# Fitting a nanobody to a Clp ATPase C-terminal domain

How does a protein grip a surface where greasy side chains lie among charged ones, and a strand runs beside a helix? That is the problem posed by this site on a bacterial Clp ATPase C-terminal domain-containing protein. The structures and effects described here come from a computational model and, though plausible, have not been verified by measurement.

Target sequence: MLKEQLREIGKIQVSMLAKRLEDKNMDLALSDAALDFLAEVGYDPVYGARPLKRAIQKELETKIAKAILRGEFHNGDTIFVDVELERLSFKKAG

Starting nanobody: QVQLVESGGGLVQPGGSLRLSCVDSRSLFIFAPRNWYRQAPGKERELVAALGSGGRTRYADSVKGRFTISRDNAKNTVYLQMRDLKPEDTAVYYCNLVAPSEDEPNPWGQGTQVTVSS

A model of the two together, with the target as the first chain:
């Protein structure tokens, strides 16, 4: 129950990121494992799901922005986000 | 490998409507862009409608105003609502999404046949 609620809240937050990426002519794909990772990192027993927005900013938005600046992603790309070696991975779609 | 299943095709009269469905039965990725393509006999496969991860839509000029692409995230399903169908819309319709890695592109499915004739 709580895990499903966190996942739904996370989907809403990630959809906002997905819309901003579309303004840059990029798309986002998020695996189930990546959503679970974000929900786990963004959950606090005292504050519940409140830190989830900050976790998504830190774990997704900022890391994607840095990768774009490094030239790893360009206009027209889809950014695939999954979990590898207990951290988020970011790959360009073919 | 992502497995997409197209359905909802059929035989309709000109001016009729159909709604195609594209189901990701394995539910491996959320928000992934999904596109509808079609291929008529003797022609190359062409993009019909595109749905981006943030909900942006694009349409081929030949279907703009008549076709609507949409997504139901709860069902992992993308729809193509086709209205005011014309004989020129007769084709096999395919759904596809960008592969999760550059090394393993998604193969095309069997598609769903749409036939518009009087």
């Amino acid at each position: 129950m709580l895990k499903e609620q966190l996942r739904e809240i996370g989907k809403i937050q990630v959809s906002m990121l997905a819309k901003r990426l579309e303004d840059k002519n990029m798309d986002l794909a998020l695996s189930d494992a990546a959503l679970d990772f974000l929900a786990e990192v963004g959950y606090d027993p005292v504050y519940g799901a409140r830190p989830l927005k900050r976790a998504i900013q830190k774990e997704l938005e900022t890391k994607i922005a840095k990768a774009i600046l490094r030239g790893e992603f360009h206009n027209g790309d889809t950014i695939f986000v999954d979990v590898e070696l207990e951290r988020l991975s970011f790959k360009k779609a073919g | 490998q992502v497995q997409l299943v197209e359905s909802g095709g059929g035989l309709v009269q000109p001016g009729g409507s159909l709604r195609l469905s594209c189901v990701d039965s394995r539910s491996l990725f959320i928000f992934a862009p999904r596109n509808w393509y079609r291929q008529a006999p003797g022609k190359e496969r062409e993009l019909v409608a595109a749905l981006g991860s943030g909900g942006r839509t694009r349409y081929a000029d030949s279907v703009k105003g008549r076709f609507t692409i949409s997504r139901d995230n709860a069902k992992n399903t993308v729809y193509l609502q086709m209205r005011d169908l014309k004989p020129e819309d007769t084709a096999v319709y395919y759904c596809n999404l960008v592969a999760p890695s550059e090394d393993e592109p998604n193969p095309w499915g069997q598609g769903t046949q749409v036939t518009v004739s009087s």

Numbering runs sequentially along each chain, without an antibody scheme. Every change is in the binder, and each variant is built on and compared with the running best.

## CDR1 and the neighbouring CDR3

What happens to affinity when I30→W is introduced? Binder I30 lies against target L35 and shares a backbone hydrogen bond with target L30.

Prediction: Affinity rises, and this becomes the running best. Tryptophan keeps both contacts, reaches target K11 and hydrogen-bonds to target D32. Its broad ring and polar NH probably suit this partly greasy, partly charged patch.

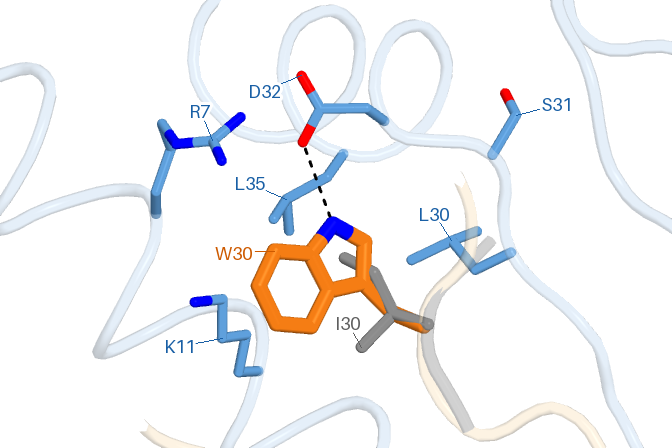
I30→W near target K11, L30, D32 and L35, with the old side chain gray, the new one orange and target residues blue. These views use one predicted model apiece and draw its polar contacts as dashes; the description keeps to bonds found in a majority of the models.

What does L28→F + F31→M do to the interaction? Binder L28 bonds backbone to backbone with target D32, while F31 rests on target K11, V14, S15 and L30.

Prediction: It loosens the interaction. F28 only grazes the target, M31 retains just target S15, and W30 loses its bond to target D32. Either change could be responsible.

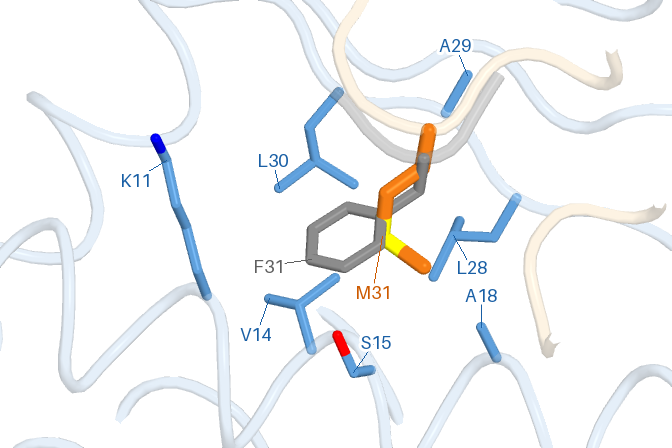
F31→M beside target K11, V14, S15 and L30.

Does binding get worse or better with W30→F + F31→Y + S53→T? W30 and F31 hold the contacts just described, and S53 in CDR2 hydrogen-bonds to target E22, D27 and L28.

Prediction: Worse, most likely. F30 moves to target S31 and F80, Y31 takes over the backbone bond to target L30, and binder G54 and G55 release target E22. The loop seems to sit differently, though no single change can be blamed.

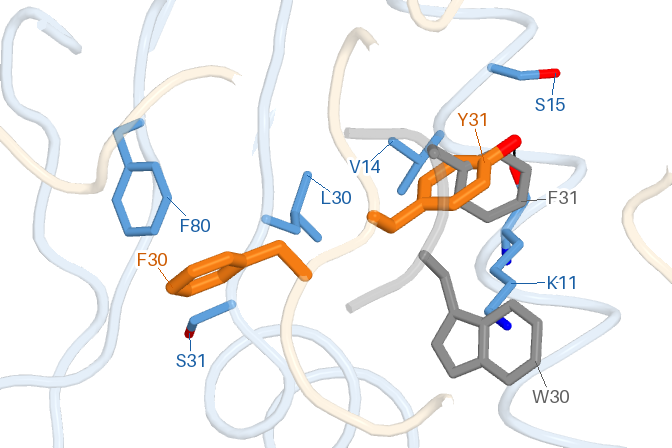
F31→Y + W30→F near target K11, V14, L30 and F80, with the old binder overlaid on the new pose.

Does F29→Y + V98→G + E102→K make this a weaker binder? F29 contacts target F80, V98 contacts target T78 and A93, and E102 brushes target K92 and G94.

Prediction: No, a stronger one, and all three changes carry forward. Y29 spreads over target A29, S31 and F80, whereas G98 has no lasting contact and K102 sits near the like-charged target K91. The wider aromatic contact may help, but its share is not isolated.

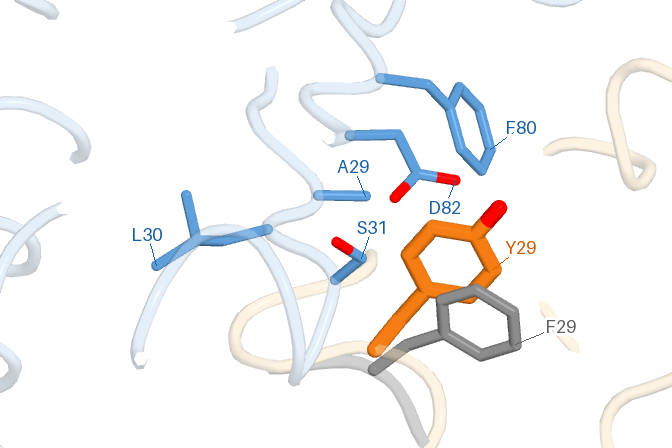
F29→Y beside target A29, S31 and F80.

What happens to affinity with Y29→F + W30→I, which restores both starting residues? Y29 covers target A29, S31 and F80, and W30 engages target K11, L30, D32 and L35.

Prediction: Affinity falls. F29 keeps tyrosine's partners, but I30 lacks the contacts with target D32 and L35. This agrees with the earlier advantage of tryptophan, although position 29 may also contribute.

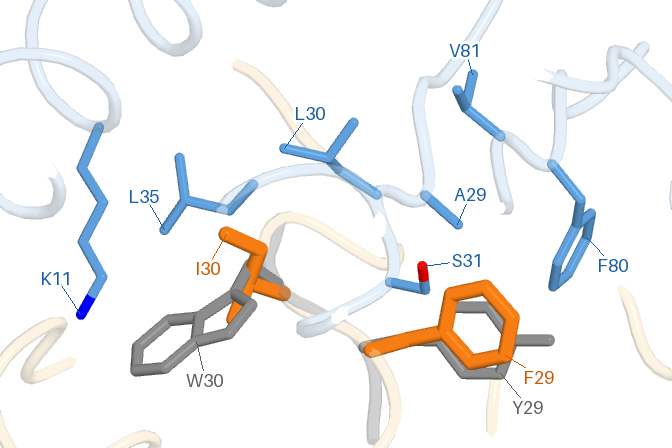
W30→I + Y29→F near target K11, A29, L30, L35 and F80.

What does S27→N do to the interaction? Binder S27 only skims target D32.

Prediction: Nothing notable; the interaction holds, and the running best keeps serine. Asparagine is just as peripheral, so exchanging small polar groups here probably matters little.

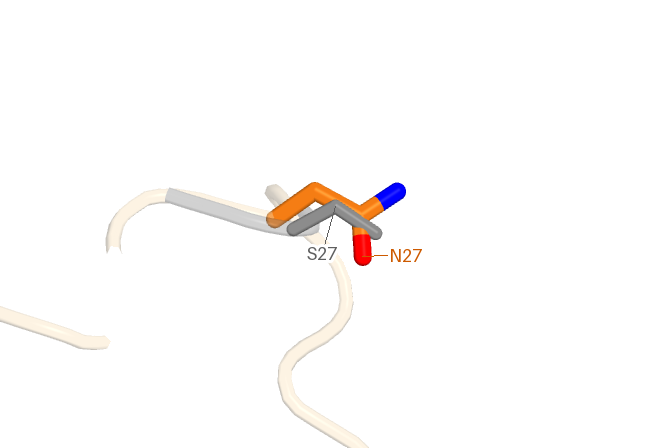
S27→N, with no target residue near enough to draw.

## The CDR2 turn and the CDR3 edge

Is binding worse or better with S53→D? Binder S53 nestles against target D27 and L28, hydrogen-bonding to the former and to the backbone of the latter.

Prediction: Much worse, most likely. The model finds no reliable binding arrangement. A carboxylate cannot donate hydrogen bonds as serine's hydroxyl does, and target D27 and E22 would probably repel it.

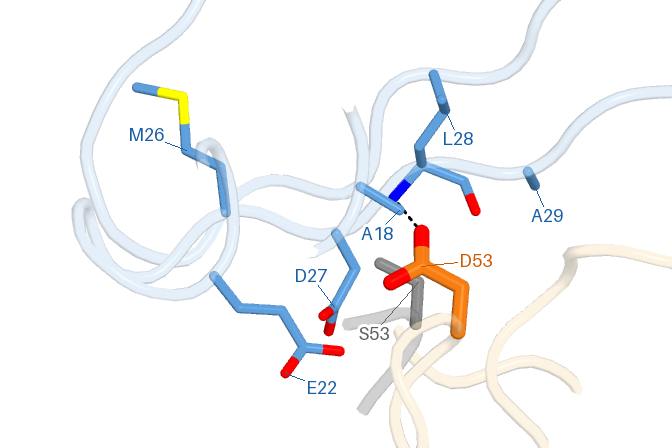
S53→D among target E22, D27 and L28.

Does P100→A weaken the binder? P100, in CDR3, makes only glancing contact with target F80 and A93.

Prediction: No, binding is essentially unchanged, and proline stays. Alanine still brushes target A93, suggesting that the proline ring adds little grip.

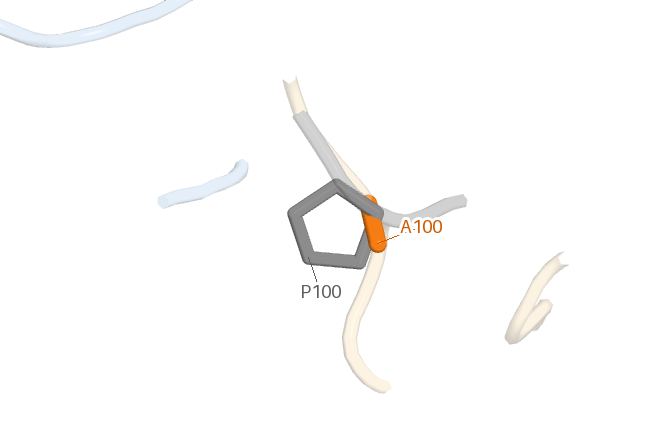
P100→A, with no target residue within drawing range.

What happens to affinity when G54→T + P100→R is introduced? Binder G54 lightly touches target A18, K19, E22 and D27, while P100 grazes target F80 and A93.

Prediction: Affinity falls sharply. T54 presses on target A18, K19 and E22 and hydrogen-bonds to the last, while R100 meets target G76. However, the binder shifts, and the backbones of G55 and R56 let go of target E22. Crowding at 54 is plausible, though arginine may contribute.

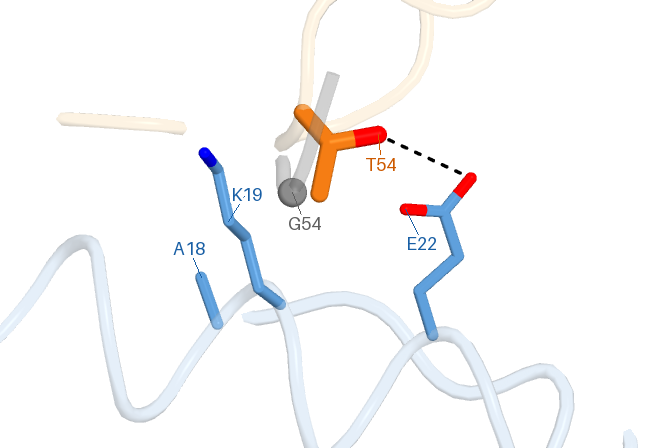
G54→T against target A18, K19 and E22.

What does G54→I alone do to the interaction? The glycine lies close to the target helix carrying A18, K19 and E22, with little contact.

Prediction: It loosens the interaction greatly. Isoleucine contacts all three, yet binder G55 and R56 again lose their backbone bonds to target E22. The turn probably needs glycine's small size or backbone flexibility more than extra packing.

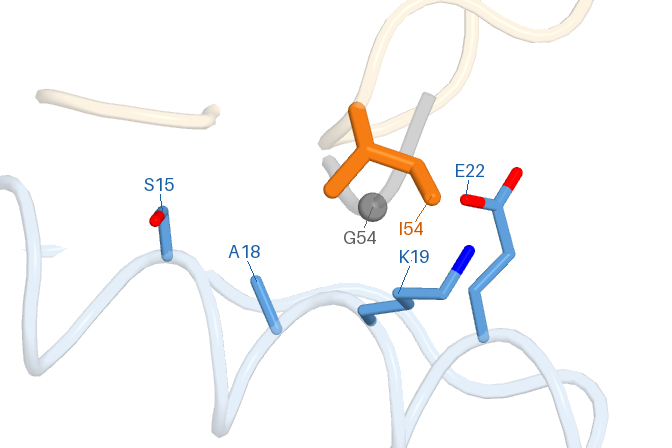
G54→I facing target S15, A18, K19 and E22.

Does binding get worse or better with G54→Y + R56→Y? Alongside the lightly touching G54, binder R56 leans on target E22 and hydrogen-bonds to it and to target N25.

Prediction: Far worse, most likely, with no dependable model of the complex. That fits an intolerance of bulk at 54, but removing a positive charge near acidic target residues could also hurt.

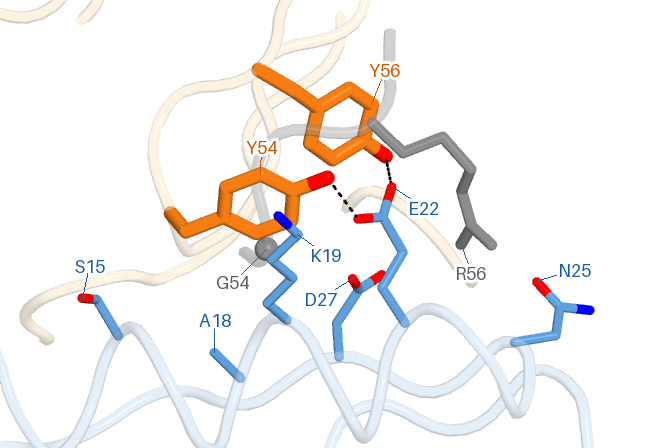
G54→Y + R56→Y near target A18, K19, E22 and N25.

Does S53→I make this a weaker binder? The serine's hydrogen bonds go to target D27 and L28.

Prediction: Yes, weaker. Isoleucine settles against target A18 and L28, and its backbone bonds to target S15 and E22 instead. The binder shifts, and its L28 loses the backbone bond to target D32. A bulky, nonpolar group here apparently disturbs CDR1 as well.

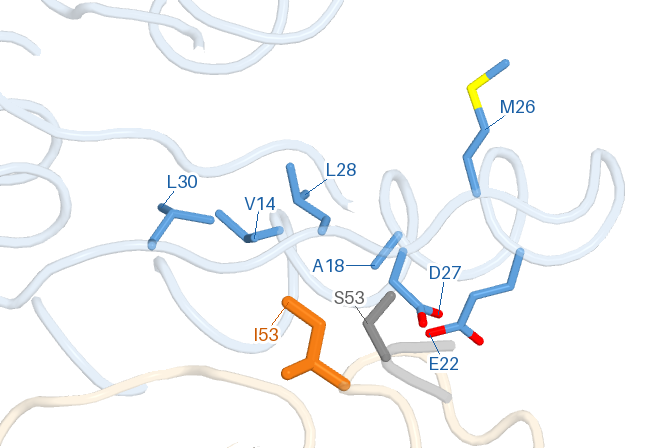
S53→I among target A18, E22, D27 and L28.

## CDR1 and CDR2 along the target strand

What happens to affinity with S27→N + R34→M? Binder S27 skims target D32, and R34 has no persistent target contact.

Prediction: Affinity rises, and both changes enter the running best. N27 remains marginal and M34 makes no lasting contact, though binder A99 now rests on target F80. Since S27→N alone was neutral, R34→M probably matters, alone or in combination. Its own contacts do not explain why.

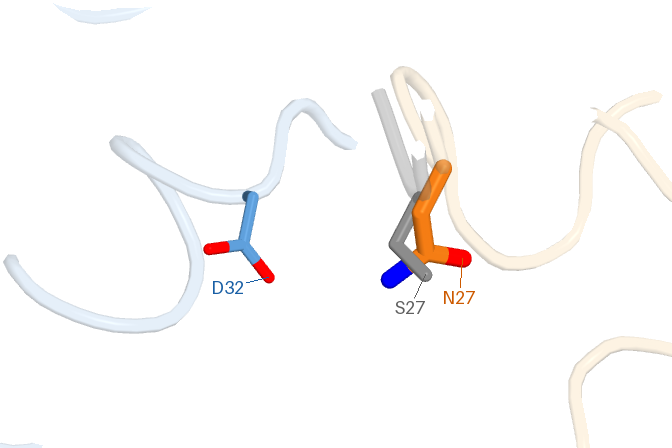
S27→N near target D32.

What does L28→F + Y29→K + G55→Q do to the interaction? The backbones of binder L28 and G55 bond to target D32 and E22 respectively, and Y29 covers target A29, S31 and F80.

Prediction: It loosens the interaction greatly. F28 takes over tyrosine's patch, K29 forms a salt bridge with target D32, and Q55 hardly reaches target E22. Binder A99 also leaves target T78 and F80. The new contacts seemingly cannot repay this rearrangement.

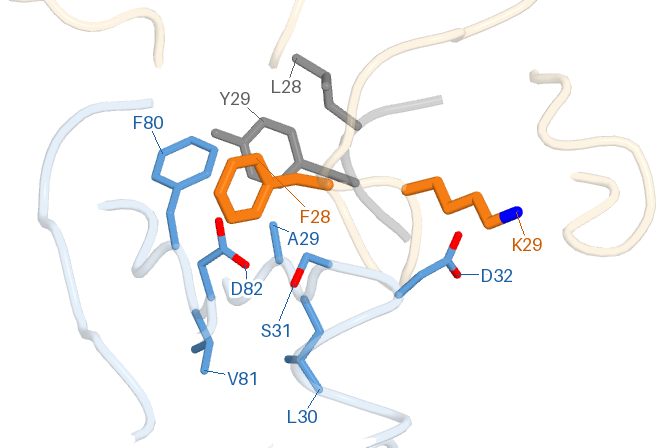
L28→F + Y29→K near target A29, S31, D32 and F80, with the old binder overlaid on the new pose.

Is binding worse or better with S53→A? Serine supplies packing and hydrogen bonds at target D27 and L28.

Prediction: Much worse, most likely. Alanine loses those bonds and only brushes target A18, E22 and L28. Small size is apparently not enough, which points to the hydroxyl as essential.

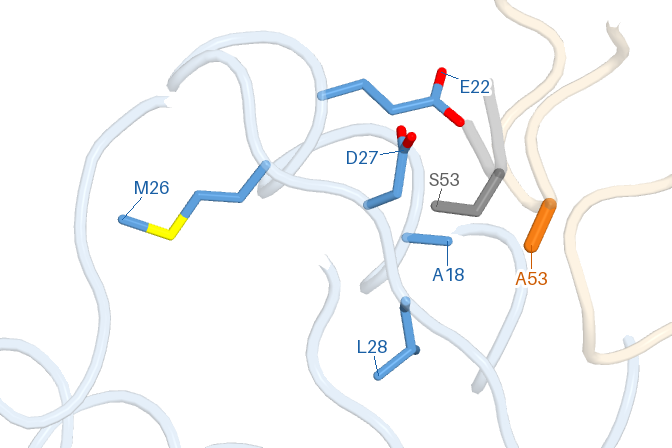
S53→A near target A18, E22, D27 and L28.

Does F31→R weaken the binder? The F31 ring lies on target K11, V14 and S15.

Prediction: Yes, it is far weaker. Arginine hydrogen-bonds to target S15 but gives up the packing, and W30 loses its bond to target D32. A flexible cation probably makes a poor cover for valine with a lysine next door.

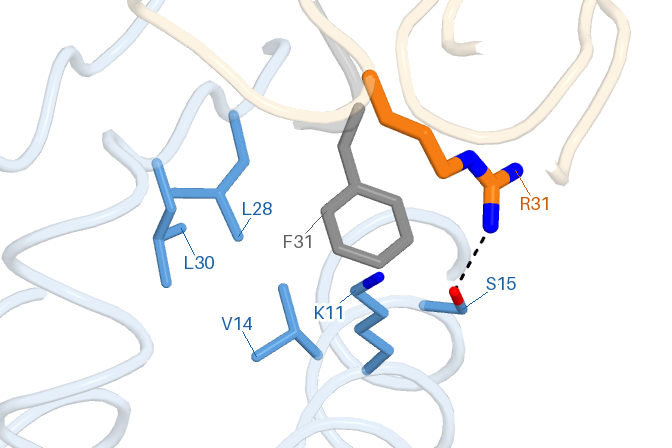
F31→R beside target K11, V14 and S15.

What happens to affinity with L28→R + Y29→S + P33→A? Binder L28 bonds to the backbone of target D32, Y29 covers target A29, S31 and F80, and P33 sits on target D27 and T78.

Prediction: Affinity falls steeply, and no trustworthy binding arrangement emerges. Losing both rings may strip away packing and loosen the loop, but the three effects cannot be separated.

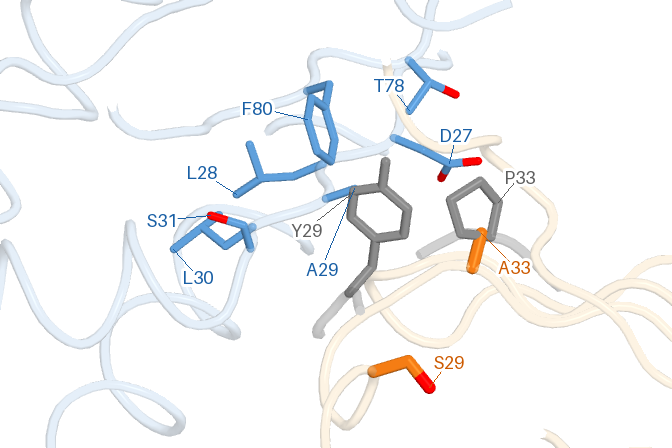
Y29→S + P33→A near target D27, A29, T78 and F80.

What does W30→N + F31→T do to the interaction? Together these rings cover target K11, V14, S15 and L35, and W30 hydrogen-bonds to target L30 and D32.

Prediction: It loosens the interaction greatly. N30 still bonds to target L30 and D32, and T31 bonds to the backbone of target L28, but the rings' packing disappears. Hydrogen bonds alone seem unable to replace buried nonpolar surface.

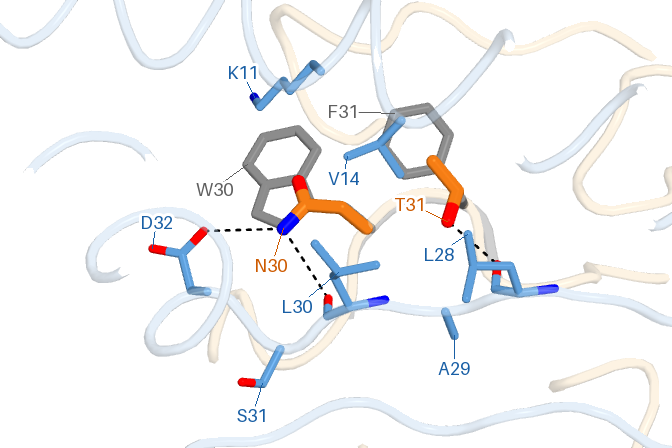
W30→N + F31→T near target K11, V14, L28, L30 and D32.

## The whole interface

The best design overall carries S27→N + F29→Y + I30→W + R34→M + V98→G + E102→K. Its interface is modelled with confidence, and it is predicted to bind far better than the starting nanobody.

Final sequence: QVQLVESGGGLVQPGGSLRLSCVDSRNLYWFAPMNWYRQAPGKERELVAALGSGGRTRYADSVKGRFTISRDNAKNTVYLQMRDLKPEDTAVYYCNLGAPSKDEPNPWGQGTQVTVSS

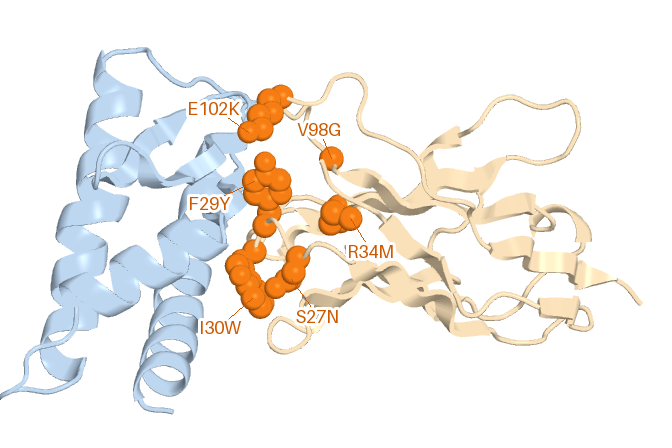
The final complex, with the target pale blue, the binder pale orange and side chains that differ from the start as orange spheres.

What does this target want? In CDR1, the predictions favor three consecutive aromatics: Y29 over target A29, S31 and F80; W30 against target K11 and L35, with a hydrogen bond to D32; and F31 on target K11, V14 and S15. The backbones of binder L28 and W30 bond to target D32 and L30, while binder P33 rests on target D27 and T78.

In CDR2, they favor serine's small hydrogen-bond donor at 53 and glycine at 54, leaving the backbones of G55 and R56 free to hold target E22. CDR3 adds packing through A99 and K102, while positions 27 and 100 tolerate the modest substitutions tried.

The predictions argue against acidic or nonpolar residues at 53, bulk at 54, and trading the CDR1 rings for polar or charged side chains, even when new hydrogen bonds or salt bridges appear.